A minibinder against a Niameybacter NeuD/PglB/VioB family sugar acetyltransferase

Target sequence: MGRSLLILGAGGHGKVVLDVAESMKCYETIHFLDDGKDVGTEVLGREVVGKISECHLHSRNYTDAIVALGNNEVRLELTEKLDQLGYHIPILIHPSSVVSQYTNIKEGTVIMPQAVINVGASIGKACIINTGAVIEHDCQVGDGAHIAYRAVLGGGAKVGDKVLVDIGEIVGRNEKRCIQR

Starting binder: MEEGLTEEEKEDLEELKQYARYLIFEIKNAAQRVKEALKSIEEVSPEELALAIFKFRLVVRDYINVLEEIAKYNSEEAKELFEKLIKVIKEYLN

Co-folded model of the target and the binder:
């Protein structure tokens, strides 16, 4: 049996994740779960087959699952749930991105078109490395972080778990960015 | 080499090679998960360790299947990618 992907979330981000997965050309079947859409609804030609809340019911029908929800904490928690349910949690990398072989990337992370991840970078679980983002050498990006469109992490920058680095933002060399609490 | 391949076969080979490159990232991650589970063995349940090992086995199996397909087009490239797999695994055993 070849690889089949279940995308949790069929909103705007879900469509972008679908496009990345299709561009990698490694899945025979791709379908969605979404809590707000009826079974049989199609999103970009791919069927919604159930609700996210029922993700445990599909583990025998799909080899892989990925969470495509914008909320960082929810995405991370649900990714960990899917992992425990036995799904393979892939790393999705758009072919137009430039990702150094000298990087470590954890499961559930999606790397968008034209993102750049330079040597020595470490990327956590269930991250969004968004369109055109630049992660310079030796950066550390925590679990569930979102590095938004065209954001830039300077060399050695450290971004904590579940942090949003917003659109076009620059995190300086060796700067640390954490959730304020 | 690619001598004698149609344009479609060349495209198929490039897609397989790219998929192998993506799988290397997953293999490194899965290997690291096993390594960390073994390092913290008294803190992880037997089920968590078994799951980490199972997932590592599956991604390596997928990689090897891709290499078998690549070998049908170019055995030298399949050999190079197999050597890359061995290098990655050795890195995590140290």
């Amino acid at each position: 049996m070849g690889r089949s992907l279940l995308i949790l979330g069929a909103g705007g981000h879900g469509k972008v994740v679908l496009d990345v997965a299709e561009s990698m050309k490694c899945y025979e079947t791709i379908h969605f779960l979404d809590d707000g859409k009826d079974v049989g609804t199609e999103v970009l030609g791919r069927e919604v087959v159930g609700k996210i809340s029922e993700c445990h019911l599909h583990s025998r029908n799909y080899t892989d699952a990925i969470v495509a929800l914008g909320n960082n904490e929810v995405r991370l928690e649900l990714t960990e749930k899917l992992d425990q349910l036995g799904y393979h949690i892939p790393i999705l990398i758009h072919p137009s991105s430039v990702v150094s072989q000298y990087t470590n990337i954890k499961e559930g992370t999606v790397i968008m078109p034209q993102a750049v991840i330079n040597v020595g970078a470490s990327i956590g679980k269930a991250c969004i490395i968004n369109t055109g983002a630049v992660i310079e050498h030796d950066c550390q990006v925590g679990d569930g972080a979102h590095i938004a469109y065209r954001a830039v992490l300077g060399g050695g920058a450290k971004v904590g778990d579940k942090v949003l680095v917003d659109i076009g933002e620059i995190v300086g060399r060796n700067e640390k960015r954490c959730i304020q609490r | 080499m690619e001598e004698g391949l149609t344009e479609e076969e060349k495209e198929d080979l490039e897609e397989l090679k790219q998929y192998a490159r993506y799988l290397i990232f997953e293999i490194k991650n899965a290997a690291q998960r096993v390594k960390e589970a073994l390092k913290s063995i008294e803190e992880v349940s037997p089920e968590e360790l078994a799951l980490a090992i199972f997932k590592f086995r599956l991604v390596v199996r997928d990689y090897i299947n891709v290499l078998e397909e690549i070998a049908k087009y170019n055995s030298e490239e399949a050999k190079e990618l197999f050597e890359k797999l061995i290098k990655v695994i050795k890195e995590y055993l140290n």

The site was a stretch of mostly loop on the acetyltransferase, with a nonpolar patch bordered by charged side chains. From binder helix 1, Y22 and F25 covered the patch around target M24, I93, V99 and I105, while E26 sat among target R3, H88, P90 and I91. Binder E15 and Y19 lay by target K25 and C26, and binder K28 and N29 followed the target loop from Q101 to E107. Binder R33 and K55, the latter on helix 2, faced an acidic edge formed by target D83 and E107.

All structures and binding effects were computed, not measured. Replacements refer to the binder, and the starting design served as the first running best.

Variant 1. With R33N/K55E/D62G in the binder, predicted binding to the target went down. R33 had formed salt bridges with target D83 and E107, and K55 had paired with D83 and hydrogen-bonded to the target backbone at D83 and Y87. None of the new residues held a contact, and the binder adopted a different pose. Removing positive charge and adding a carboxylate opposite an acidic edge was the likely cause, although glycine could also have weakened helix 2. The starting design was kept.

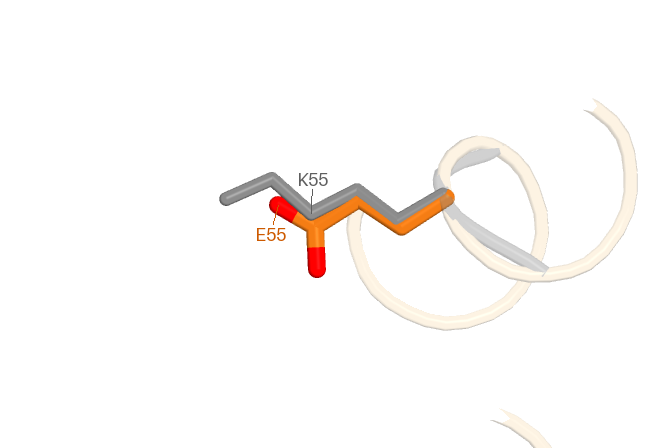
K55E with the old binder overlaid on the new pose, the old side chain gray and the new one orange; target residues, blue in close-ups, are too distant to appear here. Here and below, any dashes link polar atoms that lie close in one sampled model; a bond that most other predictions lack is treated as absent in the text.

Variant 2. The binder with E26Y/Y92H was predicted to underperform the running best by a wide margin. E26 had made a salt bridge with target R3, hydrogen-bonded to H88 and the I91 backbone, and rested against P90 and I91. On binder helix 3, Y92 had hydrogen-bonded to target N104. The variant could not be placed reliably, so its contacts were unknown. A bulky ring plausibly fitted the glutamate's niche poorly, but its effect was not separated from that of Y92H. Neither was retained.

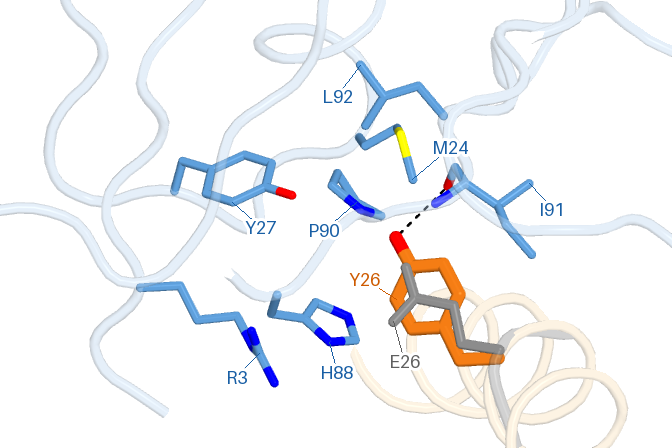
E26Y with target R3, M24, Y27, H88, P90, I91 and L92.

Variant 3. Entry for Y19F/Y22M/E26M; relative to the running best, predicted binding deteriorated sharply. F19 still lay against target R3 and C26 but lacked the hydroxyl to hydrogen-bond with R3. M22 stayed on target M24 and traded I93 for C26 and I91. M26 kept only the contact with target P90, and binder N29 lost its hydrogen bond to target E107. New packing elsewhere on helix 1 apparently could not compensate for the lost polar bonds and aromatic ring. The set was dropped.

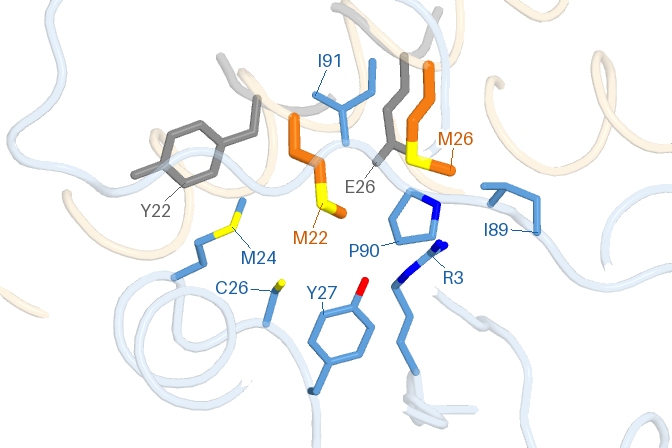
E26M and Y22M with target R3, M24, C26, P90 and I91 among the surrounding residues.

Variant 4. A30Y/L58Y rendered the binder more potent at binding the target, as modelled. Neither A30 on helix 1 nor L58 on helix 2 had made a lasting contact. Both tyrosines reached target H88, with Y30 also hydrogen-bonding to the target I89 backbone and Y58 to target D64. Elsewhere, binder F25 gained packing against target Q101, and binder D62 paired with target R3. Tyrosine probably suited these positions by spanning the gap with a ring and a polar tip, though the share of each was unresolved. This became the running best.

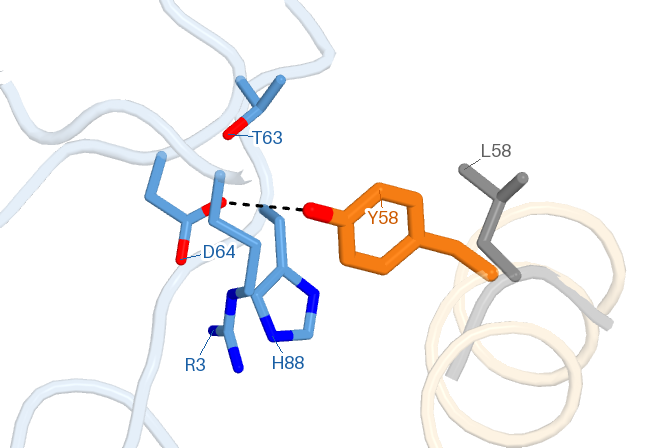
L58Y with target R3, T63, D64 and H88.

Variant 5. When E15V/E26H was made in this binder, predicted binding fell steeply. E15 had formed a salt bridge with target K25, and E26 had engaged target R3, H88, P90 and I91. No dependable arrangement of the complex emerged. Both replacements removed a negative charge facing a basic target residue, and histidine presumably could not reproduce the glutamate's hydrogen-bonding geometry. Variant 4 remained the running best.

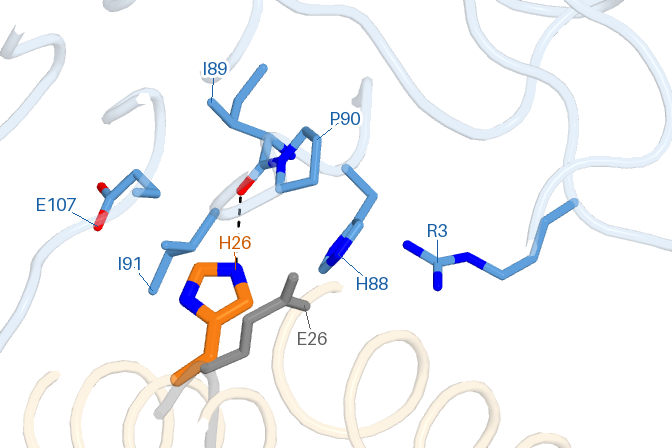
E26H with target R3, H88, I89, P90, I91 and E107.

Variant 6. The binder with E15F/Y22E/L23M fell far short of the running best in computed binding. F15 lay against target M24 and K25 without the former salt bridge. E22 still reached target I93 but left M24, and M23 lost the leucine's glancing contact with target R3. Binder E26, though unchanged, lost its pairing with target R3 and its packing against P90. A carboxylate on the nonpolar patch was a plausible cost, but was not tested alone. Nothing was carried forward.

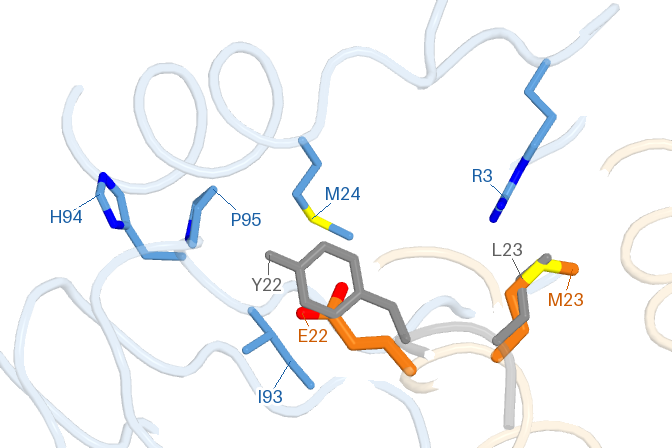
Y22E and L23M with target R3, M24, I93, H94 and P95.

Variant 7. Entry for Y19Q/R33H/Y58S; relative to the running best, predicted binding persisted about unchanged. Y19 had hydrogen-bonded to target R3 and touched C26, whereas Q19 bonded to the target K25 backbone. H33 offered a hydrogen bond to target E107 in place of the arginine's salt bridges, and S58 reached neither D64 nor H88 of the target. Either those lost contacts were dispensable or the glutamine offset them. The running best stood.

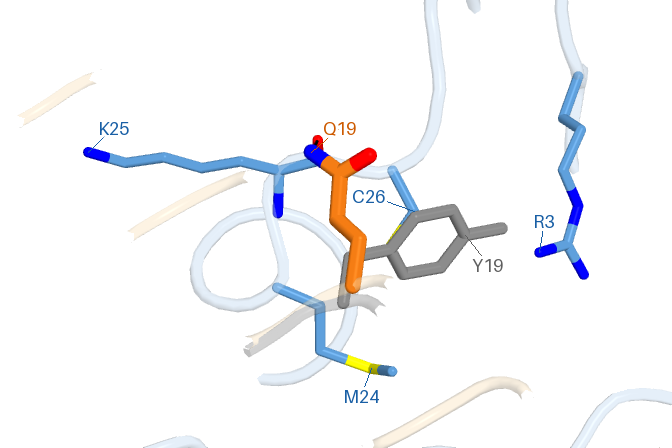
Y19Q with target R3, M24, K25 and C26.

Variant 8. With E48D/V59G/D62E in helix 2, predicted binding went down. E48 and V59 had only grazed target Q84 and H88, respectively, and their shorter successors made no stable contact. E62 lay against target R3 without the aspartate's salt bridge. Binder Y58 gained a hydrogen bond to R3, while binder K55 stopped packing against target D83. Glycine may have loosened the helix, though these small contact changes did not identify a cause. The variant was set aside.

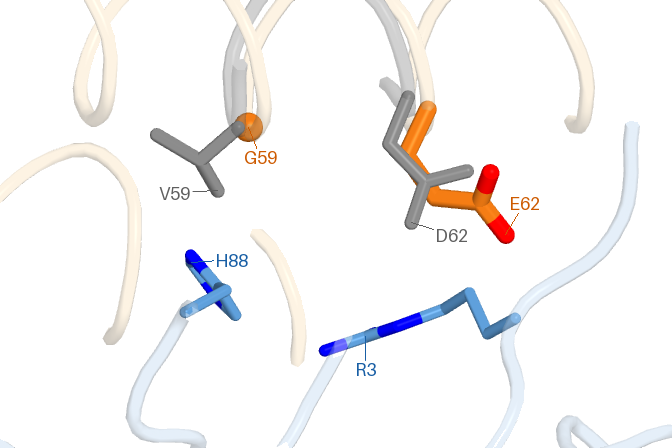
D62E and V59G with target R3 and H88.

Variant 9. The binder with M1S/E48Q roughly matched the running best in predicted binding. Position 1, at the binder's terminus, had no persistent contact before or after. Q48 turned a marginal approach to target Q84 into a hydrogen bond. Such a bond at the rim probably gained little because water could satisfy the same groups. Variant 4 was kept.

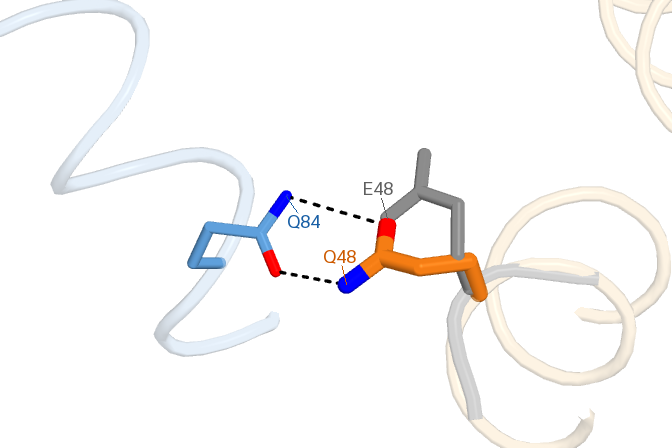
E48Q with target Q84.

Variant 10. E26V/K28N/R33H rendered the binder far less potent in predicted binding, and its position on the target became uncertain. K28 had hydrogen-bonded to the target backbone at Q101 and T103, a reach that asparagine might not manage. Valine lacked both the length and the carboxylate that E26 had used around target H88 and I91. Since R33H had been tolerated in variant 7, the other two replacements were the likelier causes. None was adopted.

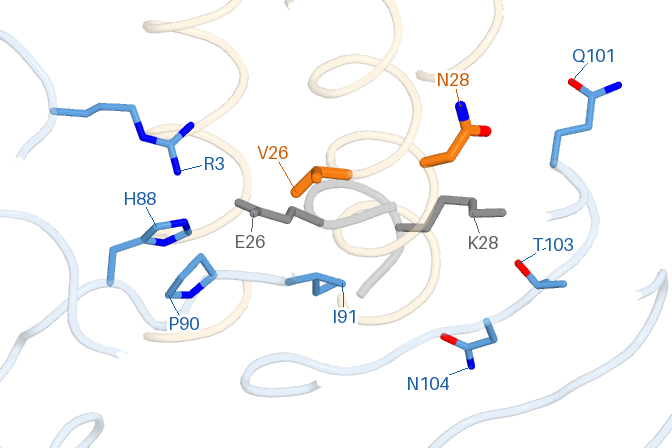
E26V and K28N with target R3, H88, P90, I91, Q101, T103 and N104.

Variant 11. Entry for Y19Q/E48Q/D62V; relative to the running best, predicted binding improved. Q19 gave up the tyrosine's hydrogen bond to target R3 for one to the K25 backbone, while staying against C26. V62 replaced a salt bridge to target R3 with packing, and Q48 held no contact this time. Binder V59 settled against target H88, and binder E26 lost its salt bridge to R3 but kept its other contacts. Y19Q and E48Q had each appeared in a neutral variant, which suggested that nonpolar packing along helix 2 helped, although D62V was not isolated. All three joined A30Y/L58Y in the new running best.

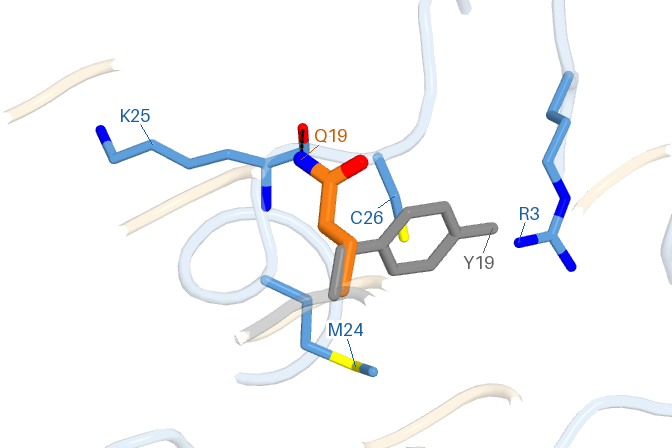
Y19Q beside target R3, M24, K25 and C26.

Variant 12. E14Q/F25H/V59I left the binder less potent at binding the target, as computed. F25 had spread across target I93, V99, S100, Q101 and I105, whereas H25 retained only the isoleucines. Position 14 stayed off the interface, and I59 met target H88 as valine had. Binder L51 slipped off target Q84, and the return of the salt bridge between binder E26 and target R3 did not rescue the variant. A smaller, more polar ring on the nonpolar patch seemed the best explanation. Variant 11 was kept.

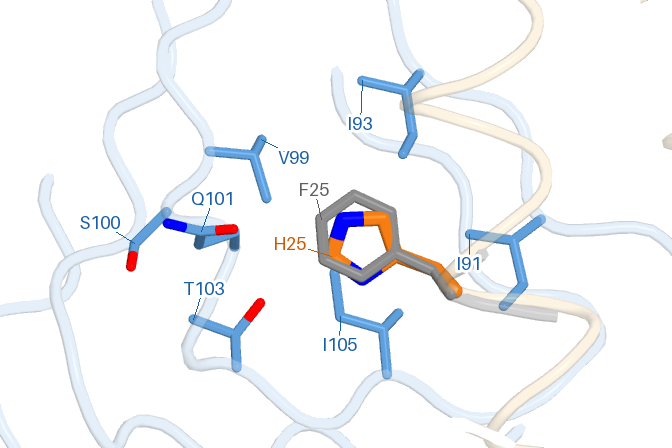
F25H with target I91, I93, V99, S100, Q101, T103 and I105.

Variant 13. When Y22M/L51Q/Y58I was made, predicted binding dropped a long way. M22 kept target M24 but again moved from I93 to I91. Q51 only brushed target Q84, where leucine had packed, and I58 lost target D64 and H88. The hydrogen bond from binder Y30 to the target I89 backbone also disappeared. Because losing Y58 had been tolerated in variant 7, the changes at 22 and 51, or the accumulated losses, looked more responsible than that loss alone. The set was discarded.

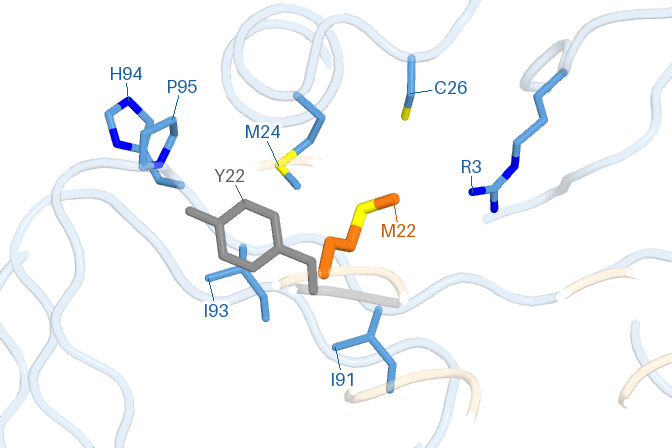
Y22M with target R3, M24, C26, I91, I93, H94 and P95.

Variant 14. The binder with M1S/K39E/E91S was predicted to be about level with the running best. None of these positions engaged the target before or after, which probably explained their tolerance. Binder R21 gained a hydrogen bond to the target V99 backbone, while binder L51 and Y92 let go of target Q84 and N104, respectively. The running best was unchanged.

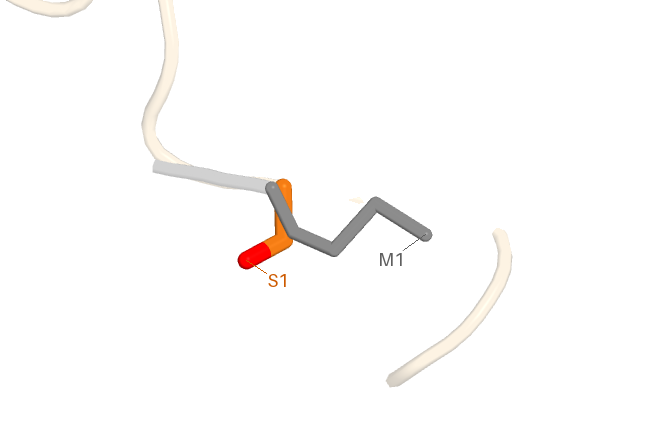
M1S, with no target residue near enough to be drawn.

Variant 15. Entry for Y22R/R33K/K55R; relative to the running best, predicted binding held about steady. R22 preserved the packing against target M24 and I93, presumably through its long aliphatic stem, and added a hydrogen bond to the M24 backbone. K33 paired with target E107 but no longer with D83. R55 kept the salt bridge and backbone hydrogen bond to target D83 while losing Y87. Conserving positive charge appeared sufficient at this edge. These replacements were not carried forward.

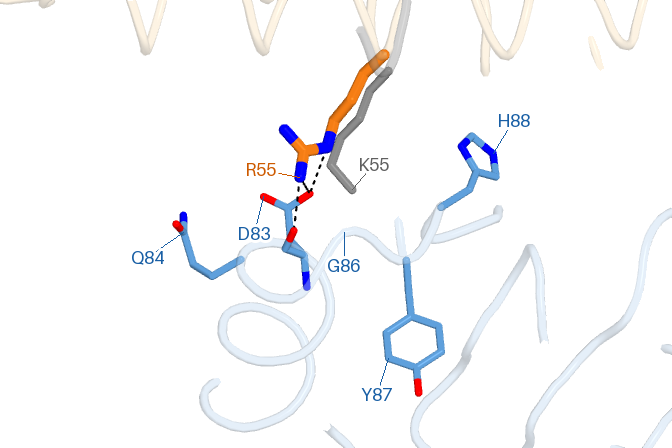
K55R with target D83, Q84, G86, Y87 and H88.

The best design overall was variant 11, which carried Y19Q/A30Y/E48Q/L58Y/D62V and was predicted to bind far better than the starting binder.

Final binder: MEEGLTEEEKEDLEELKQQARYLIFEIKNYAQRVKEALKSIEEVSPEQLALAIFKFRYVVRVYINVLEEIAKYNSEEAKELFEKLIKVIKEYLN

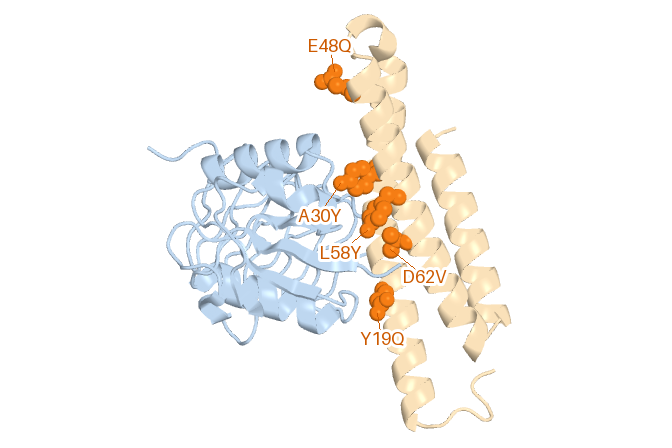
The final complex, with the target pale blue, the binder pale orange and the side chains that differ from the start as orange spheres.

Because replacements always came in groups, the preferences at single positions were inferences. On binder helix 1, the predictions most consistently favored glutamate at 26, hydrogen-bonded to target H88 and the I91 backbone; its salt bridge to R3 appeared dispensable. They favored phenylalanine at 25 on the nonpolar patch, and a side chain at 22 that spanned target M24 and I93, as tyrosine and arginine did. Positive charge suited binder positions 33 and 55 opposite target D83 and E107, although histidine was tolerated at 33.

Predicted gains came with tyrosines at binder positions 30 and 58 around target H88, with 58 apparently the more replaceable on the limited evidence of variant 7, and with a set that placed glutamine at 19 by the target K25 backbone and valine at 62 against target R3. Binder positions 1, 39 and 91 seemed free to vary. The predictions argued against replacing E26, and against histidine at 25, methionine or glutamate at 22, an acidic residue at 55, or glycine along the contact face of helix 2.